A nanobody and its variants against a DUF1353 domain-containing protein

The starting design was a 126-residue nanobody that sat against its target, a DUF1353 domain-containing protein from Pirellulaceae, mainly through its CDR2 and CDR3 loops. All structures, and the effect of each mutation on binding, were computed rather than measured. Residues are numbered sequentially along each chain, not by an antibody scheme.

Target: MYRKRLYQLATLLVANISALGCTPDSLPPVPNTGIGQFEGTVVAQWSDNGREMILQQPISFVDSANKRWDAPAGSVVDGASIPSVFWSAIGGPFEGKYRNASVVHDVYCEEMTEPWENVHQMFYEACRSGGVAEAQSKIMYYAVYHFGPRWQMVSEADAPAIDQQAGVSVRRDRQGRHMARYQPVPPTVEEVEQIAEFVSDEAPTADQMRQMDREQLHRRPRRSDVTRSPAEYGQQGQPQQLERRTGRNLQRNMPQR

Starting design: EVQLLESGGGEVQPGGSLRLSCAASGFTFDNHPLSWYRQAPGKQREWVSTIYLLGPTEYAESVKGRFTISRDNAKNTLYLQMSSLRAEDTAVYYCAAHGILDYHVYVSSEENVKYWGQGTLVTVKP

Co-folded model of the target and the binder:
Amino acid sequence: MYRKRLYQLATLLVANISALGCTPDSLPPVPNTGIGQFEGTVVAQWSDNGREMILQQPISFVDSANKRWDAPAGSVVDGASIPSVFWSAIGGPFEGKYRNASVVHDVYCEEMTEPWENVHQMFYEACRSGGVAEAQSKIMYYAVYHFGPRWQMVSEADAPAIDQQAGVSVRRDRQGRHMARYQPVPPTVEEVEQIAEFVSDEAPTADQMRQMDREQLHRRPRRSDVTRSPAEYGQQGQPQQLERRTGRNLQRNMPQR
Amino acid sequence: EVQLLESGGGEVQPGGSLRLSCAASGFTFDNHPLSWYRQAPGKQREWVSTIYLLGPTEYAESVKGRFTISRDNAKNTLYLQMSSLRAEDTAVYYCAAHGILDYHVYVSSEENVKYWGQGTLVTVKP
Repeated sequence: MYRKRLYQLATLLVANISALGCTPDSLPPVPNTGIGQFEGTVVAQWSDNGREMILQQPISFVDSANKRWDAPAGSVVDGASIPSVFWSAIGGPFEGKYRNASVVHDVYCEEMTEPWENVHQMFYEACRSGGVAEAQSKIMYYAVYHFGPRWQMVSEADAPAIDQQAGVSVRRDRQGRHMARYQPVPPTVEEVEQIAEFVSDEAPTADQMRQMDREQLHRRPRRSDVTRSPAEYGQQGQPQQLERRTGRNLQRNMPQR
Repeated sequence: EVQLLESGGGEVQPGGSLRLSCAASGFTFDNHPLSWYRQAPGKQREWVSTIYLLGPTEYAESVKGRFTISRDNAKNTLYLQMSSLRAEDTAVYYCAAHGILDYHVYVSSEENVKYWGQGTLVTVKP
């Protein structure tokens, strides 16, 4: 994030003043109004099997901290970085304003060259920059943070044992590093509804969204059953309020199939 | 047996209104994005509108501002409120339930439609 020499000097001065406690290496807060800009547009060709896009020209996102996120021509994207139930819940990737953000996010989820936390935070800002309403952007950020892929570098010696753990795989990145990759169990439709209720009811900050894990989400009281209505979300707009469905039984979490 | 049964079609004068309904049975209605398509005589079937699981909607440009899609999951029913009807809205209207949408699928394409209704005719007099 701090790429200029002036920022490094300012960071050192601030760190000295703050040294009485823990100096966190935590992610900066995602600004509510911090948006960046895309450079380029998605121009892609479908692969022969129709399941992947191959970018024909680059697209880049420059975030509000002036960091560049590049998806070069030739990048292969398959949308696997976002659980498919979210596409069904709030709109398809090619019919919505988050297409550019989804492409850049998917490239970085495959490359694993940045920390997974930073990639998912970039996705949140990129959705806003693409014109996605704030509440929809928060739902998608929650989705990728808690249900999207996560990774860390592991040693070659440890890789076989880690690759055998349930829910974990070890892949090589473009530099040949062994990257342990974790894919959480996909959310159910009921969990997606609970996420939307959380975002609508509390207007959470990015920190609050990161802290609201799956178990805490399940403990939230459900709204009374109501009918969902287009007027509550508007057309491609910010969700205003989610109505509960009448007479609906709550169900346990089930893996997405 | 899966069924999508449209109703509410009929004849109407220009500028008039109709409300189409689609009653669904035999599948988990709540888990599907739902759409209306239409086919005018001698033309290809075209996408009209989609409503997603959490309520966001999309409309073809030709109907935006005049048509409103809605769903009632408690009644397993999809609706299309049509107003300011024009002669070019004359078509057979089809209810559709999509499979799970993924990265490469467009709702304007019929490729991901899992279940179709039988259609209901809307005629707007010239």

In the binder's CDR2, Y52, L53, L54 and P56 covered target S88 to G91, with the leucines also reaching the target helix bearing V189 to A196. In CDR3, I100 and L101 met target S84 and S88, Y103 lay among target M53, V77 to G79, P93 and F94, and H104, Y106 and V107 lined the target surface near W46, F94 and E95. CDR1 added N31 against target V189 and P33 against target S88. Each trial mutated the best design so far, called the reference, and was compared with it.

Trial 1 was Y52E, and the prediction was far weaker binding. The CDR2 tyrosine had rested on target S88, I90 and G91, whereas the variant could not be placed reliably. A charged carboxylate was probably a poor substitute for a broad ring on this uncharged surface. The starting design remained the reference.

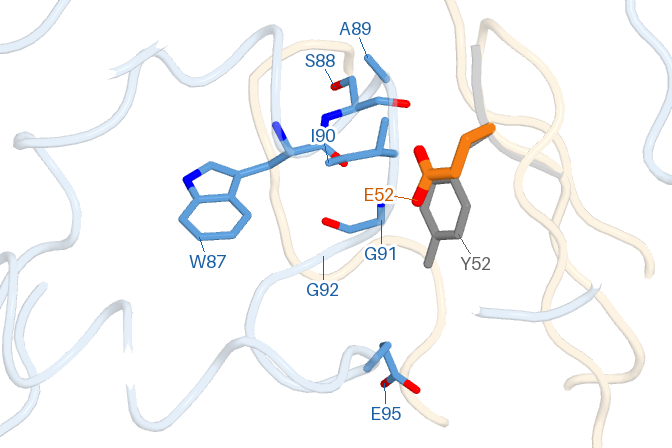
Y52E laid onto the earlier pose, with the old side chain in gray, the new one in orange and target residues, including S88, I90 and G91, in blue. These views use one predicted model apiece and draw its polar contacts as dashes; a bond that most other predictions lack is treated as absent in the text.

Trial 2 combined L53I and Y106F, and modeling suggested that the binder gained affinity. In a shifted pose, binder I53 still touched target S88, A89 and V189 and kept the backbone hydrogen bond to S88, though those to A89 and R228 were lost. Binder F106, lacking the tyrosine hydroxyl, added target W46 and E95 to its contact with F94. Either site may have packed better, but their contributions were not separated. Both mutations were carried forward.

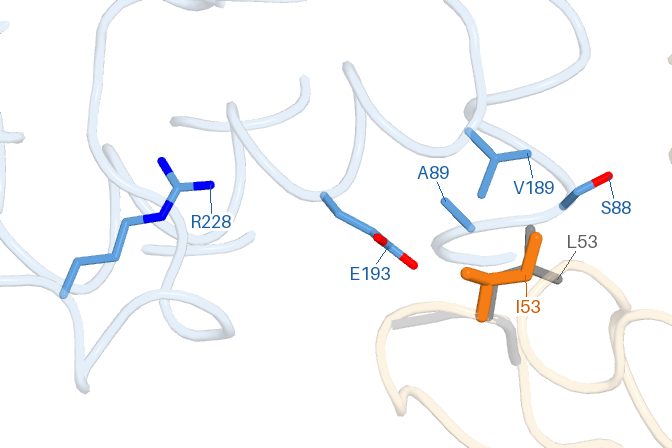
L53I with target S88, A89, V189, E193 and R228.

The I53T variant of trial 3 looked, in the model, like a worse binder than the reference. Isoleucine had lain against target S88, A89 and V189, and no dependable pose emerged with threonine. Both side chains are beta-branched, so the likely cost was placing a smaller, more polar group beside nonpolar target residues. I53 was retained.

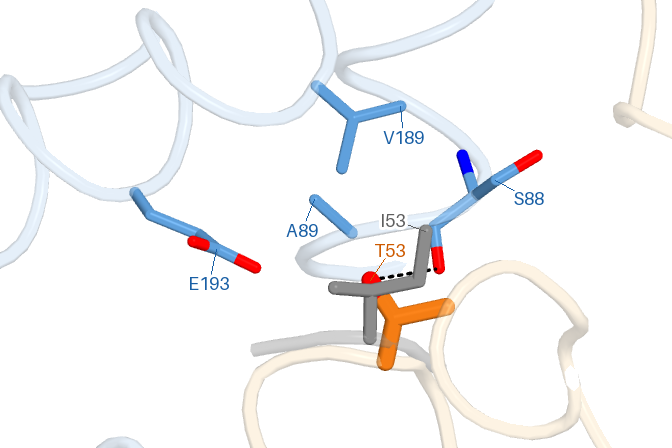
I53T with target S88, A89, V189 and E193.

Carrying L54W in trial 4, the binder was predicted to bind far worse than the reference. The leucine had fitted between target A89 and I90 and the helix residues V192, E193 and A196, its backbone hydrogen-bonded to A89. The variant's placement was uncertain, plausibly because an indole was too bulky for that space. The mutation was dropped.

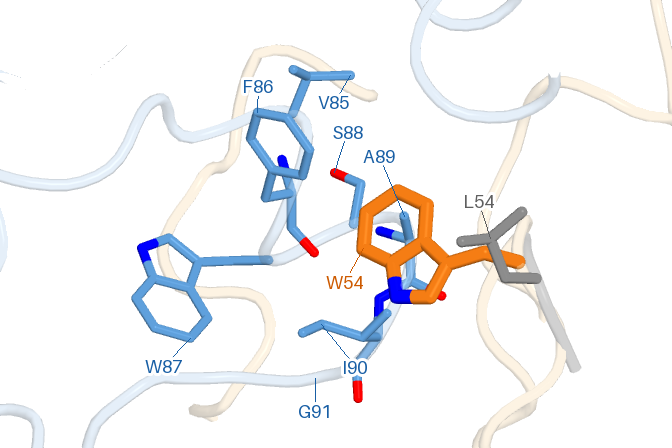
L54W laid onto the earlier pose, with target V85 to G91.

Trial 5 paired Y52L with L101I, and the computed verdict was far worse. Binder Y52 had covered target S88 to G91, while L101 in CDR3 had touched target S88 and formed a backbone hydrogen bond to it. The variant had no trustworthy pose. Loss of the flat ring, new branching beside that hydrogen bond, or both could have been responsible, and neither mutation was kept.

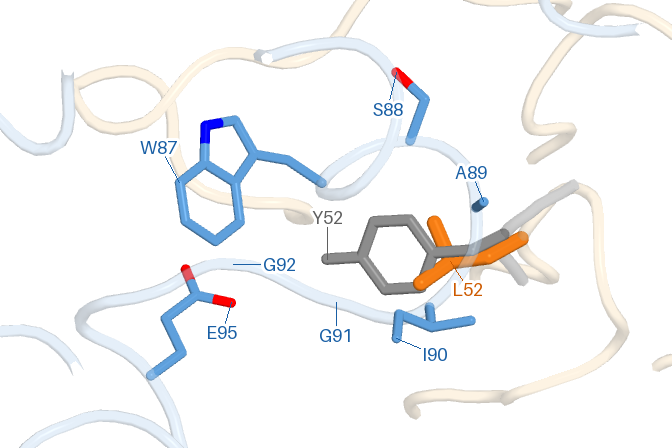
Y52L with target W87 to G92 and E95.

Upon L54R in trial 6, modeling suggested a large loss of affinity. The leucine's seat among target A89, I90, V192, E193 and A196 gave way to no well-defined arrangement. Although E193 offered an opposite charge, the site was mostly nonpolar and probably ill suited to a long, charged side chain. The reference was unchanged.

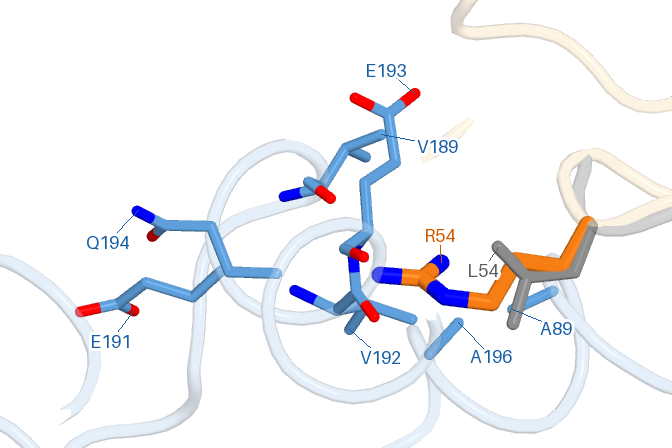
L54R laid onto the earlier pose, near target A89, V192, E193 and A196.

The P56Y variant of trial 7 looked computationally like neither a better nor a worse binder than the reference. The CDR2 proline had touched target I90, and tyrosine also reached target Q136, Y233 and Q235. The pose shifted, bringing binder Y103 against target W87. These added contacts brought no evident benefit, and P56 stayed.

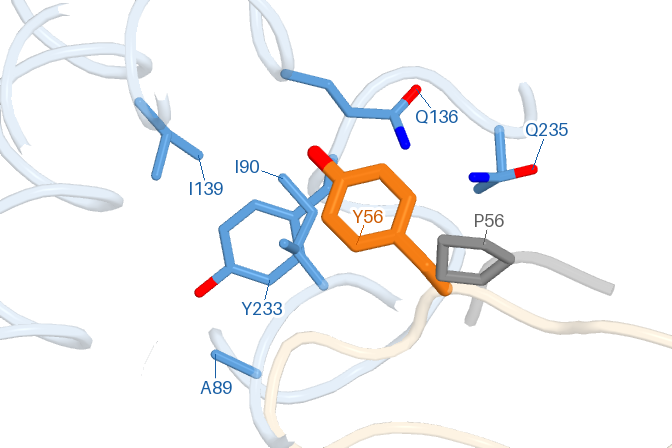
P56Y near target I90, Q136, Y233 and Q235.

With H104F and V107I in trial 8, the binder was expected to bind better than the reference. The pose was different: binder H104 had leaned on target R51, whereas F104 lay against target W46, M53, D78 and F94. Binder V107 had only grazed target E95, but I107 packed against it and made a backbone hydrogen bond to it. A nonpolar ring plausibly suited the aromatic and methionine side chains, although neither CDR3 mutation was tested alone. Both entered the reference.

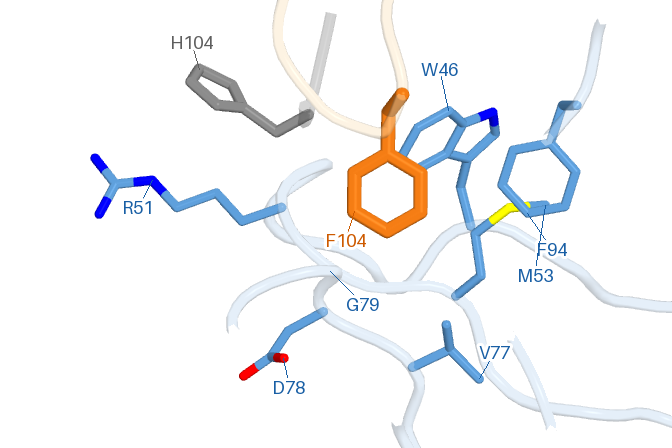
H104F near target W46, R51, M53, D78 and F94.

Trial 9 introduced Y59F and Y103R, and the prediction was weaker binding. Binder position 59 made no lasting target contact with either side chain. Binder Y103 had nestled among target V77, G79, W87, P93, F94 and S102, hydrogen-bonding to S102. Arginine bonded instead to the backbone of target D78 and gave up V77, W87 and S102, while binder F106 left target F94 as the pose shifted. The lost ring at 103 was the likelier cause, though it was not isolated. Both mutations were discarded.

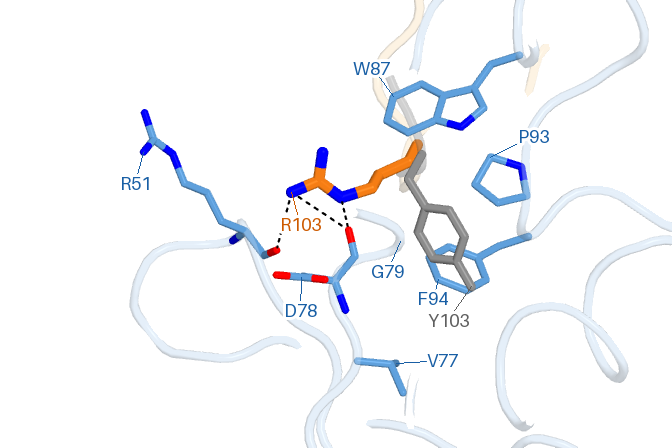
Y103R near target V77, D78, G79, W87, P93 and F94.

For Y52R in trial 10, modeling suggested that the binder lost much of its affinity. Tyrosine had spanned target S88 to G91, and the variant could not be positioned with confidence. As both charges had now fared badly here, this stretch appeared to prefer a neutral ring. Y52 was retained.

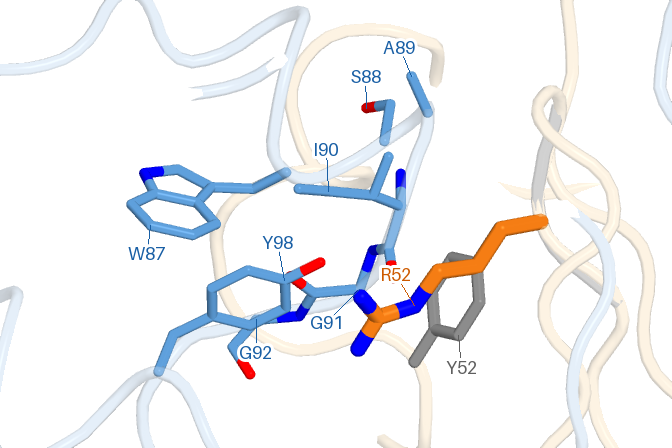
Y52R laid onto the earlier pose, with target W87 to G92 and Y98.

The F106I variant of trial 11 looked, by prediction, like a better binder than the reference. The CDR3 phenylalanine had contacted target F94 and E95, while isoleucine, in a shifted pose, only brushed E95. These contacts did not explain the gain, though a smaller side chain may have let the loop settle more favorably. This variant became the reference.

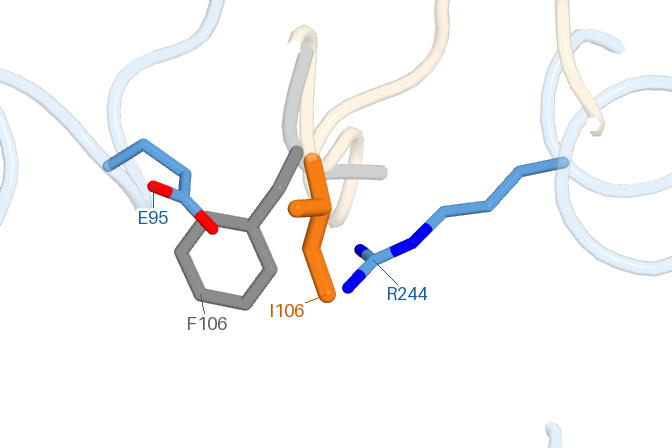
F106I with the old binder laid onto the new pose, beside target E95 and R244.

Carrying L101Y and D102E in trial 12, the binder was predicted to bind less well than the reference. Binder Y101 preserved the leucine's contacts with target W87 and S88 and its backbone hydrogen bond to S88. As the pose shifted, binder residue 102 exchanged a marginal contact with target W87 for one with P93. The contacts offered no clear reason for the loss, and neither mutation was kept.

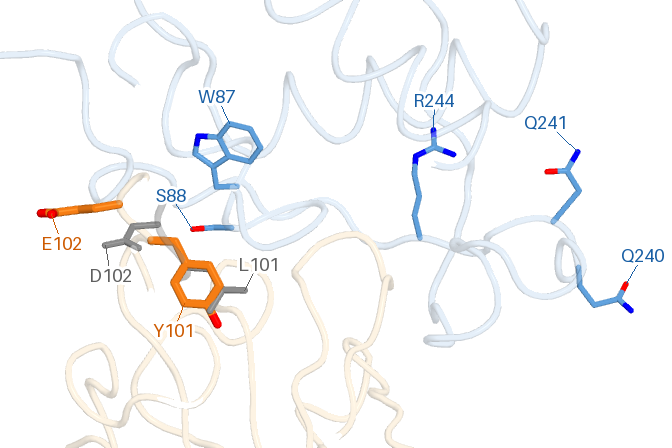
L101Y and D102E with target W87, S88, Q240, Q241 and R244.

Trial 13 was I100Q, and the computed verdict was better. The CDR3 isoleucine had scarcely reached target S88, whereas glutamine hydrogen-bonded to target S84 in a shifted pose. The gain probably came from replacing a little-used hydrophobic group with an amide that had a polar partner. Q100 was carried forward.

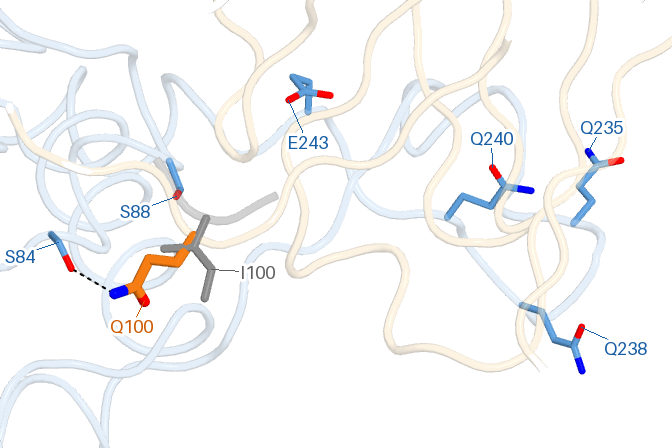
I100Q with target S84, S88, Q235, Q238, Q240 and E243.

Upon L101T in trial 14, modeling suggested a steep fall in affinity. Leucine had pressed against target W87 and S88, with a backbone hydrogen bond to S88, but threonine only skimmed target S84 and W87. The pose shifted, so that binder Q100 lost its bond to target S84 and binder Y103 left target V77. Binder F104 gained target W87, G92 and P93, and binder E58 moved away from the like charge of target E95, but these changes did not compensate. The larger, nonpolar leucine probably braced the loop, and it was retained.

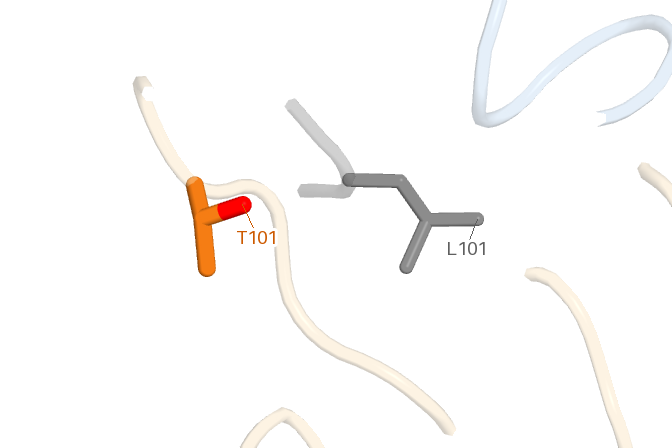
L101T with the old binder laid onto the new pose and no target residue close enough to be drawn.

The I53A and L54I variant of trial 15 looked, in the model, like a far worse binder than the reference. The original pair had made backbone hydrogen bonds with target S88 and A89 and bridged to the target helix at V189 to A196. No reliable pose remained. Alanine may have left a gap, or the branching of I54 may have spoiled the fit, and the two effects could not be separated. Both mutations were dropped.

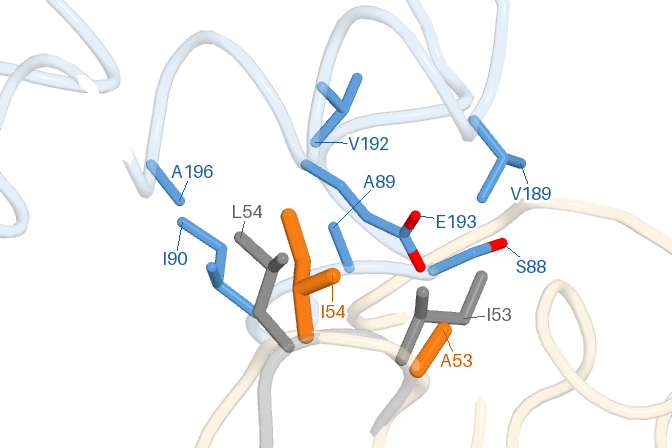
I53A and L54I laid onto the earlier pose, near target S88, A89, I90, V189, V192 and A196.

With Y103P in trial 16, the binder was expected to bind far worse than the reference. Proline still touched target G79, W87 and S102, but lost V77, D78, P93, F94 and the hydrogen bond to S102. In the shifted pose, binder L101 also parted from target S88, and binder F104 from target E52. Proline was probably too short to fill the site and may have distorted CDR3. Y103 stayed.

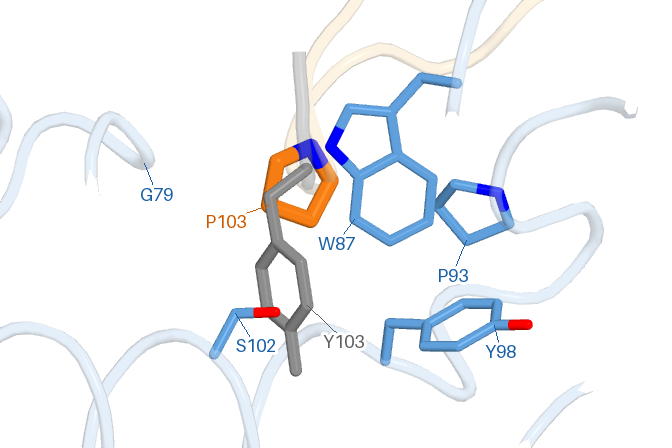
Y103P with the old binder laid onto the new pose, beside target G79, W87, P93, Y98 and S102.

The best design overall was that of trial 13, which differed from the start by L53I, I100Q, H104F, Y106I and V107I. It was predicted to bind far better than the starting design, with a confidently modeled interface.

Final design: EVQLLESGGGEVQPGGSLRLSCAASGFTFDNHPLSWYRQAPGKQREWVSTIYILGPTEYAESVKGRFTISRDNAKNTLYLQMSSLRAEDTAVYYCAAHGQLDYFVIISSEENVKYWGQGTLVTVKP

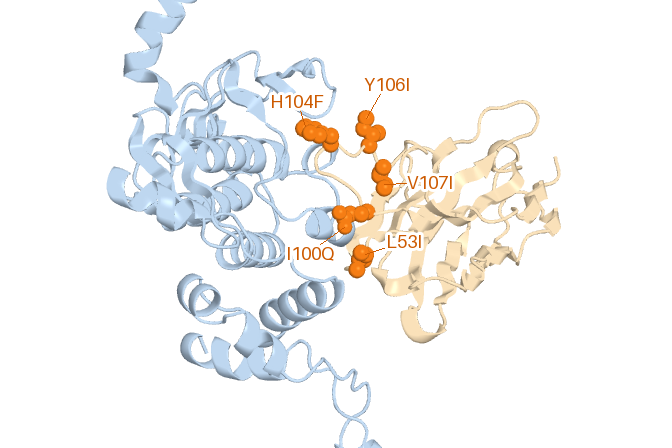
The whole final complex, with the target in pale blue, the binder in pale orange and the side chains that differ from the start as orange spheres.

Taken together, the predictions favored a binder anchored by both CDR2 and CDR3. Over target S88 to G91 and the neighboring helix, they favored tyrosine at binder position 52, a nonpolar residue such as isoleucine at 53, and leucine at 54. In CDR3, they favored glutamine at 100 to bond with target S84, leucine at 101 against target W87 and S88, and tyrosine at 103 to lie on target P93 and F94 and bond with S102. Phenylalanine at 104, against target W46, M53 and F94, and isoleucine at 107, against target E95, were supported as a pair. Isoleucine was preferred to phenylalanine at 106, which in the final design made a backbone hydrogen bond to target E95, and position 56 accepted proline or tyrosine. The predictions argued against charge at binder positions 52 and 54, a bulky ring at 54, a small polar residue at 53 or 101, and loss of the aromatic ring at 103.